Researcher: What surface does this minibinder cover? The target is a DUF202 domain-containing protein from Collinsella, possibly just one domain of it.

Target sequence: MGTRVSAEAAAIAREAQMRSEASEAARIAYVMQARTLRERRGSYIKMVIISALVAVICSRLRGTVGALGFSISTGLVIWGVVDAVMLTNRIKVLDKRVMDMMRARDAAAKIAAEAQEL

Starting binder: FFFFHFFFFSDDDEFFEDAEDEMVKRELYTDIKELIKRLIKLLRRKSNGSGGSDHTEEAIAELEYLLDELNEYID

Folding the sequences together gives this model.
Amino acid sequence: MGTRVSAEAAAIAREAQMRSEASEAARIAYVMQARTLRERRGSYIKMVIISALVAVICSRLRGTVGALGFSISTGLVIWGVVDAVMLTNRIKVLDKRVMDMMRARDAAAKIAAEAQEL
Amino acid sequence: FFFFHFFFFSDDDEFFEDAEDEMVKRELYTDIKELIKRLIKLLRRKSNGSGGSDHTEEAIAELEYLLDELNEYID
């Protein structure tokens, strides 16, 4: 009776630890993906700011050069904003996944700890 | 520049990866819930055989709280 209880507790602890380690590995992967996307979003935000300043400068110029520069700069602002919004949405999804894996890791670790005390 | 960058983003098939990630989460949470249920049953079996202690009762209560919490995350 006691040997079967101890064996079942050890099996639960092993499986819980395996789930915890898998969850932590997944959490780290999502954290790194989110970090990469945040860096890319920062670059797009910088591009938007620079392009907006260029558009303002080009709006004060006369002739074909000013019109072309303004058109190109405005296009860059629009696309930079679209890309930054898309990245923000993806970052939100990744942050949720990080939280989900953290919760799974912590739950599995608690199960393993309780099973080992038996 | 814009077309290349936008097209490069779209090639990642994010929609399929998001659905797969959600299924992985649900499977993982279900497996953890089953482990909790098994551990609660084991603790109750031990409590009946050896008599209950404050540590066993507290552990069962904590595990039941954790199970309820995980149910909320799945739903």

Modeller: It covers a long, mostly helical face, where small alanines and larger hydrophobic residues lie between charged side chains. The binder's second helix runs along it, with the first and third helices contributing at the edges. Every structure and binding effect here comes from prediction, not measurement. Each round is compared with the template, the best design so far.

Researcher: Does the binder lose or gain predicted affinity with F2N and E22A?

Modeller: It loses predicted affinity. Binder Phe2 rests against target Met47, a contact the small, polar asparagine gives up, while position 22 has no lasting contact either way. Binder Asp18 also loses its salt bridge to target Arg90. Either mutation could be responsible.

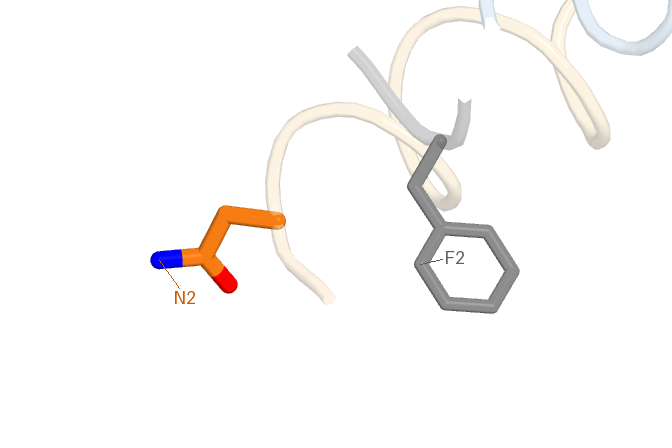
F2N, with the old binder overlaid on the new pose, the old side chain gray and the new orange; target residues, blue in these close-ups, are too distant to be drawn. Here and below, any dashes link polar atoms that lie close in one sampled model; the text follows the consensus of the predictions, so the two can differ.

Researcher: Should L28M with Y73F be considered a predicted gain in binding?

Modeller: No, it is modelled to lose binding. Binder Leu28 nestles among target Arg19, Met101 and Ala104. Methionine keeps Met101 but swaps the others for Ala22 and Ser23. Phenylalanine at binder position 73 still lies against target Arg103, without the hydroxyl that hydrogen-bonded to it. Both changes could contribute.

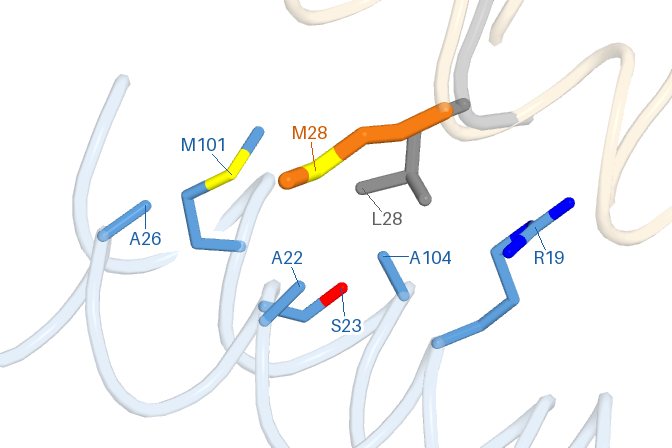
L28M with target Arg19, Ala22, Ser23, Ala26, Met101 and Ala104.

Researcher: Would you expect E14R, K25M and I36P to loosen the hold?

Modeller: Yes, the predicted hold loosens. Binder Arg14 puts a positive charge beside target Arg90. Binder Met25 adds packing on target Tyr30, Arg97 and Met101, but sacrifices the lysine's salt bridge to Asp100. Binder Pro36 still touches target Ile111, though a proline may disturb the middle of this helix.

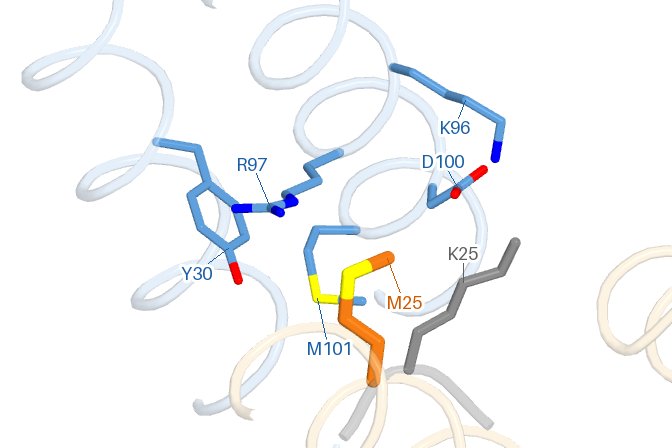
K25M with target Tyr30, Lys96, Arg97, Asp100 and Met101.

Researcher: Are E22L, L28Y and L66W a predicted upgrade over the template?

Modeller: No, they are a large predicted downgrade, with no reliable placement of the binder. In the template, binder Leu28 sits by target Met101 and Ala104, Leu66 covers target Ala107, and Glu22 is unengaged. Big aromatic rings may crowd those leucine sites, but that is only an inference.

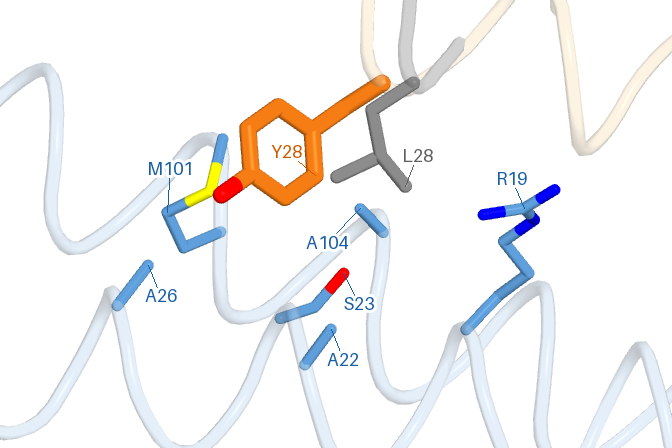
L28Y with target Arg19, Ala22, Ser23, Ala26, Met101 and Ala104.

Researcher: True or false: F6V, E17R and E62M strengthen predicted binding.

Modeller: False; computed binding is essentially unchanged, and the template stays. Binder Val6 drops the phenylalanine's contacts with target Trp79 and Met86, and Arg17 loses a faint one with target Arg90. Binder Met62 trades a salt bridge to target Lys110 and repulsion from Glu114 for packing on both. These contacts may matter little, or the changes may cancel.

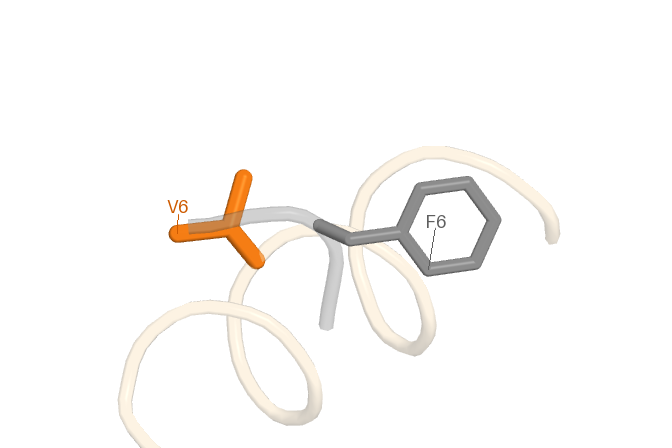
F6V with the old binder overlaid on the new pose and no target residue close enough to draw.

Researcher: Which way does predicted affinity move with F6L, L42F and A59V?

Modeller: It falls sharply in the prediction, and the binding position becomes uncertain. Binder Leu42 originally fits among target Val5, Glu8, Ala9 and Leu118, where phenylalanine may be too bulky. Shrinking binder Phe6, beside target Trp79, was tolerated last round, but Val59, replacing an alanine that grazes target Glu114, remains another suspect.

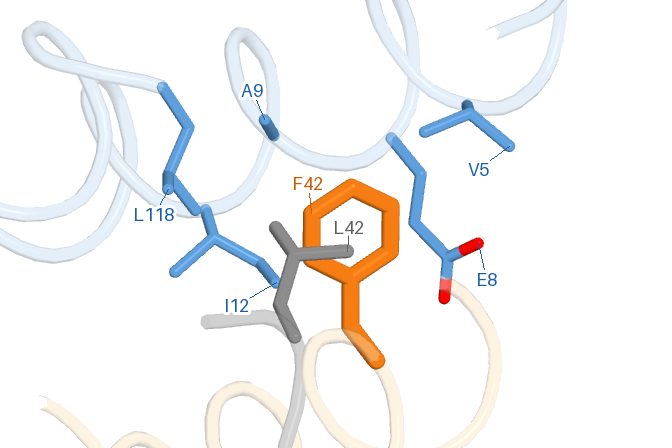
L42F with target Val5, Glu8, Ala9, Ile12 and Leu118.

Researcher: Do L35H and R38K make a gain-of-binding variant in the model?

Modeller: No, predicted binding is much weaker, and no dependable arrangement emerges. Binder Leu35 normally lies among target Ile12, Glu15, Ala16 and Ile111, a largely hydrophobic site that probably suits polar histidine poorly. Binder Arg38 bridges target Glu8 and Glu15. Lysine keeps the charge but may not span both as arginine's broad tip does.

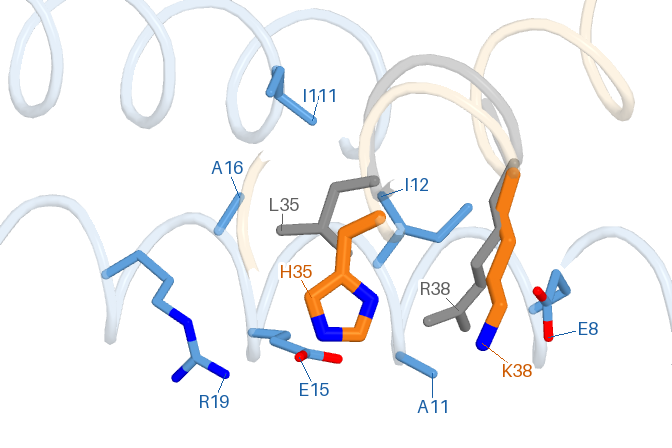
L35H and R38K overlaid on the earlier design's pose, with target Glu8, Ala11, Ile12, Glu15, Ala16, Arg19 and Ile111.

Researcher: Would you expect V24M and A59K to slacken the binder's grip?

Modeller: No, the predicted grip tightens, and this becomes the template. Binder Val24 has no lasting contact, whereas the longer methionine reaches target Tyr30 and Met101. Binder Ala59 only brushes target Glu114, while lysine forms salt bridges with it and Glu117. Both offer suitable chemistry to underused surface, though their shares of the gain can't be separated.

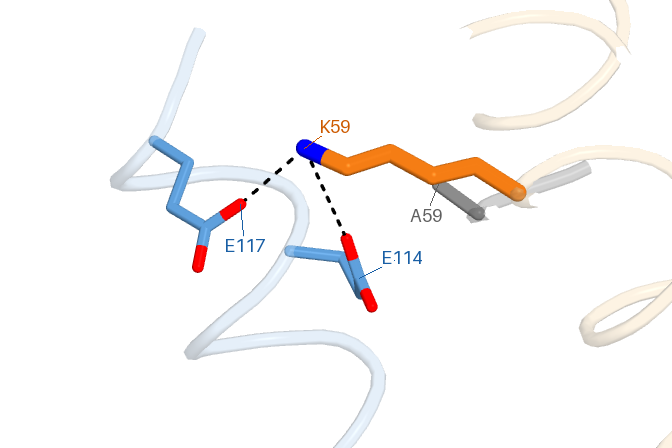
A59K with target Glu114 and Glu117.

Researcher: Are D21E and L28E an upgrade for predicted binding?

Modeller: No, they are a severe predicted downgrade. Binder Glu21 preserves the aspartate's hydrogen bond to target Tyr30 and salt bridge to Arg97. Binder Glu28 hydrogen-bonds to target Ser23 but abandons the packing on Arg19, Met101 and Ala104, and binder Met24 disengages too. A charge in this hydrophobic spot looks the likelier culprit.

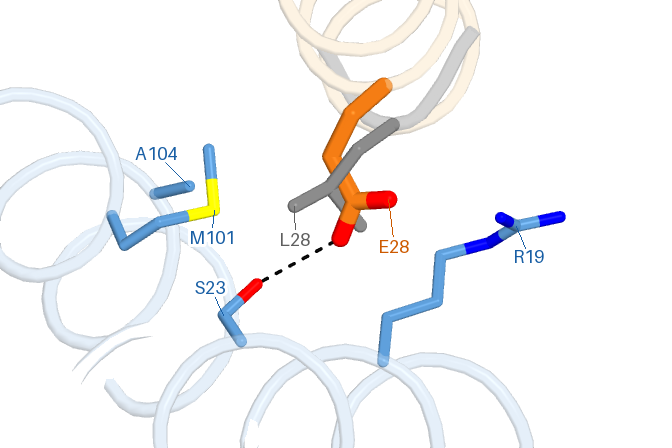
L28E with target Arg19, Ser23, Met101 and Ala104.

Researcher: True or false: Y29F, L42A and G49E improve computed binding.

Modeller: True, computed binding improves, and all three enter the template. Binder Phe29 gives up the tyrosine's hydrogen bond to the backbone of target Asp100, but lies against Asp100, Arg103 and Ala104. Nearby, binder Glu69 gains a salt bridge to Arg103. Binder Ala42 retains only light contact around target Val5 and Leu118, so the leucine appears dispensable. Binder Glu49 just grazes target Met1 and Val5, though it may steady the helix better than glycine.

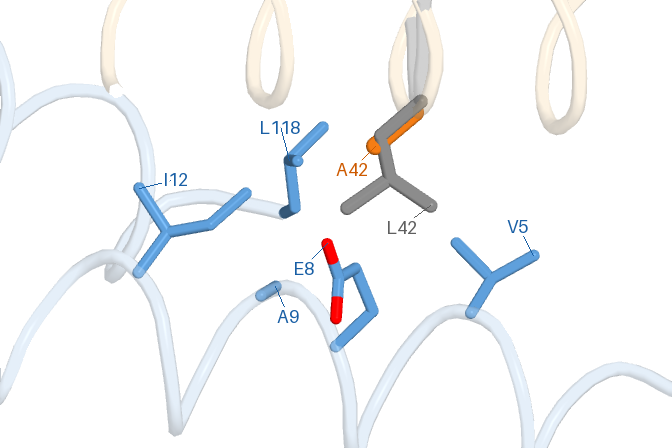
L42A with target Val5, Glu8, Ala9, Ile12 and Leu118.

Researcher: Is predicted affinity lost or gained with F29K, I32L and R45D?

Modeller: It is lost in the prediction. Binder Lys29 keeps none of the ring's packing on target Asp100, Arg103 and Ala104, and the bridge from binder Glu69 to Arg103 goes. Binder Leu32 retains target Ala104 and Ala108 and adds Arg19, while binder Asp45 mostly slips off target Val5. Losing the ring is a plausible cause, though it isn't isolated.

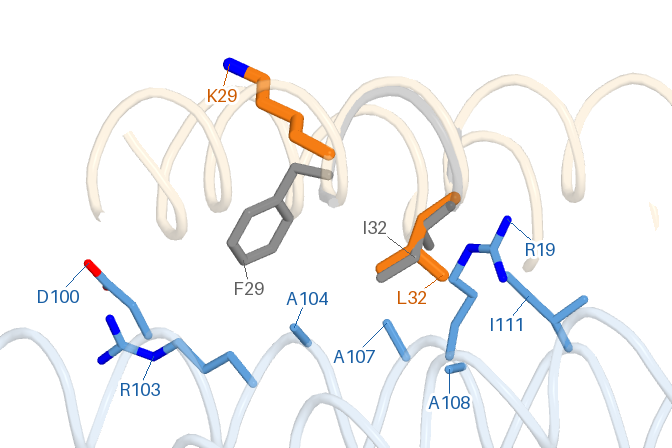
I32L and F29K with target Arg19, Asp100, Arg103, Ala104, Ala107, Ala108 and Ile111.

Researcher: Should L28N with L70V count as a predicted gain?

Modeller: No, modelled binding weakens. Binder Asn28, like the earlier glutamate, exchanges hydrophobic packing for a hydrogen bond to target Ser23. Binder Val70 hardly reaches target Ala107, which leucine covers. Binder Ile32 also loses target Ala108, and Leu35 loses target Ile12, suggesting a poorer fit along the helix.

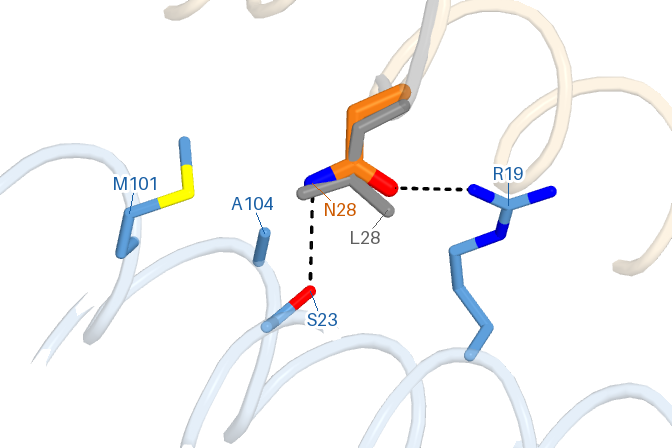
L28N with target Arg19, Ser23, Met101 and Ala104.

Researcher: Would you expect a looser hold with D31L, K37R and Y73E?

Modeller: Yes, it is predicted to loosen. Binder Leu31 still touches target Arg19 but can't form the aspartate's salt bridge, and position 37 stays out of contact. Binder Glu73 pairs with target Arg103, but binder Glu69 loses that pairing. The new charge also sits near target Asp100, where tyrosine packed, so repulsion may contribute.

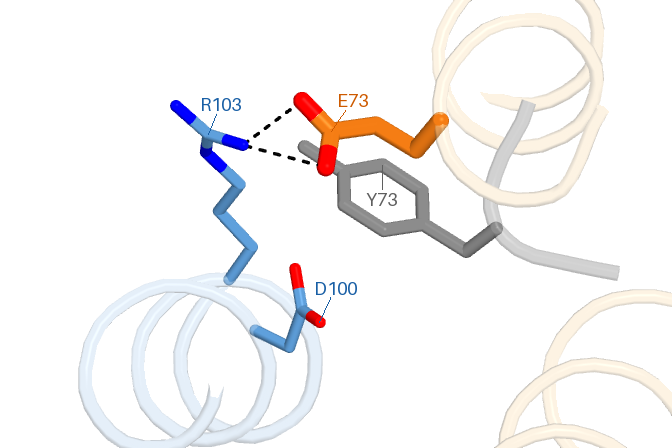
Y73E with target Asp100 and Arg103.

Researcher: Do I32W, K46D and L70D upgrade the template's predicted binding?

Modeller: No, the predicted downgrade is large, and the complex can't be modelled with confidence. Binder Ile32 fits closely against target Ala104 and Ala108, probably leaving little room for tryptophan. Aspartate puts a charge where binder Leu70 covers target Ala107. Binder Lys46 only skims target Val5 and Leu118, making it a less obvious suspect.

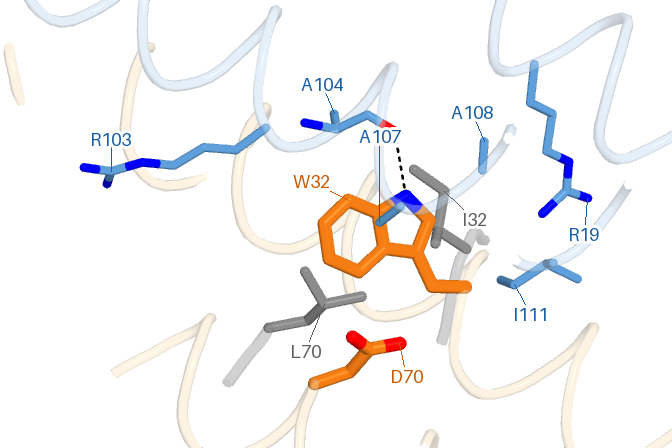
I32W and L70D with target Arg19, Arg103, Ala104, Ala107, Ala108 and Ile111.

Researcher: True or false: L43P, K59A and L70N strengthen modelled binding.

Modeller: False; modelled binding gets far weaker, and the binder shifts. Binder Pro43 meets target Val5 instead of Leu118 and may distort its helix. Binder Ala59 forfeits the salt bridges to target Glu114 and Glu117, and Asn70 leaves target Ala107. Binder Leu35 and Leu39 both come off target Ile12, so the disruption spreads beyond the mutated sites.

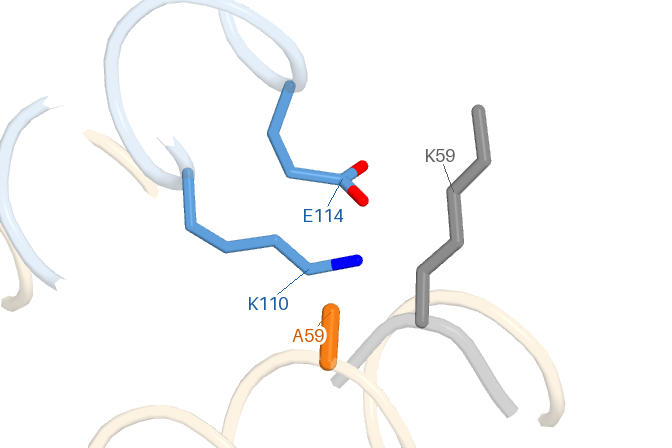
K59A with the old binder overlaid on the new pose, beside target Lys110 and Glu114.

Researcher: Do F2P and S50D lower or raise predicted affinity?

Modeller: Neither; predicted affinity is about the same, and the template stays. Binder Pro2 gives up the phenylalanine's contact, here with target Trp79, while binder Asp50 gains a faint one with target Met1. Both positions seem peripheral, which cautions against blaming the first round's result on losing Phe2 alone.

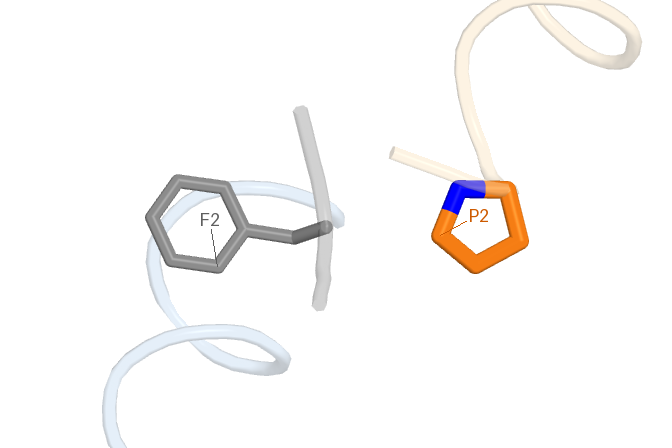
F2P with the old binder overlaid on the new pose and no target residue near enough to draw.

Researcher: Is F29Y with L70E a gain-of-binding variant in the prediction?

Modeller: No, it loses predicted binding. Binder Tyr29 hydrogen-bonds to the backbone of target Asp100 and Ala104, but no longer packs on Arg103, which also loses its bridge to binder Glu69. Binder Glu70 scarcely contacts target Ala107. Every replacement of Leu70 so far has accompanied a predicted loss, though always alongside other mutations.

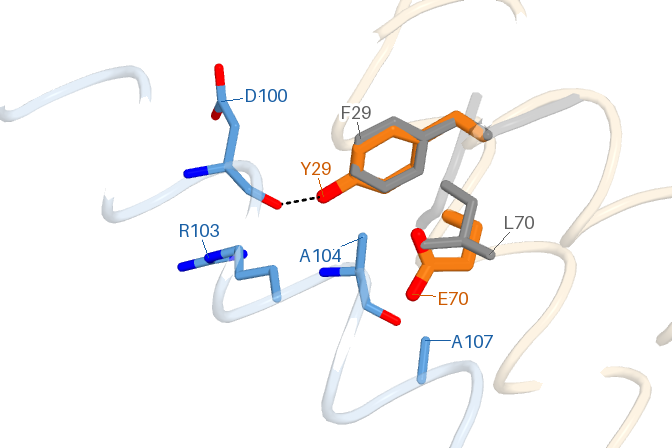
F29Y and L70E with target Asp100, Arg103, Ala104 and Ala107.

Researcher: Would you expect D21Y, L28H and D31A to loosen the hold?

Modeller: No, the predicted hold is about unchanged, so they aren't kept. Binder Tyr21 loses its hydrogen bond to target Tyr30 and salt bridge to Arg97, but packs on both, reaches Met101 and hydrogen-bonds to Asp100. Binder Glu17 picks up a bridge to Arg97. Binder His28 bonds to target Ser23 while still packing on Arg19 and Met101, unlike asparagine or glutamate. Binder Ala31 drops the Arg19 salt bridge, which is thus dispensable in this combination.

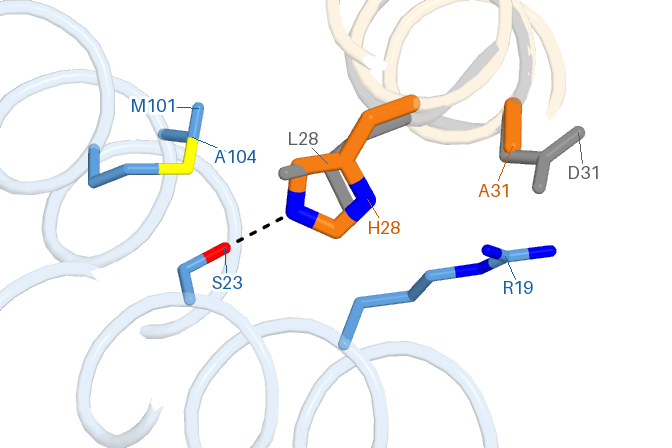
L28H and D31A with target Arg19, Ser23, Met101 and Ala104.

Researcher: Which design comes out best overall?

Modeller: The template carrying V24M, Y29F, L42A, G49E and A59K. It is predicted to bind better than the starting design, with a confidently modelled interface.

Final binder: FFFFHFFFFSDDDEFFEDAEDEMMKRELFTDIKELIKRLIKALRRKSNESGGSDHTEEKIAELEYLLDELNEYID

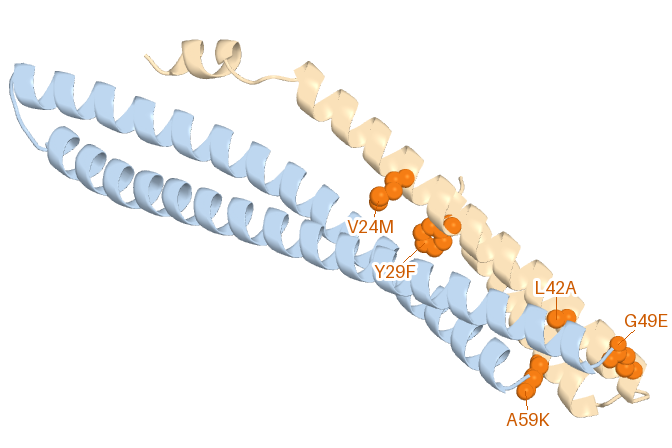
The whole final complex, with the target pale blue, the binder pale orange and side chains that differ from the start as orange spheres.

Researcher: So what does this target want from a binder?

Modeller: The predictions favor a hydrophobic stripe along the binder's second helix, although mutations made in groups leave individual roles uncertain. Binder Leu28 and Ile32 cover target Met101, Ala104 and Ala108, while binder Leu35, Ile36 and Leu39 cover the patch around target Ile12 and Ile111. Medium-sized aliphatic side chains suit these sites, as they do binder positions 66 and 70 over target Ala107. Binder Met24 extends the stripe at target Met101, and Phe29 lays a ring beside target Arg103.

Around it, the favored design matches charges: binder Arg38 with target Glu8 and Glu15, binder Lys59 with target Glu114 and Glu117, and binder Glu69 with target Arg103. Binder position 42 can be small, and the first helix tolerates some change.

The predictions argue against prolines within the second helix, very bulky rings at binder positions 28, 32 and 42, and short or polar replacements for Leu70. They also disfavor giving up the packing at position 28 for a hydrogen bond alone.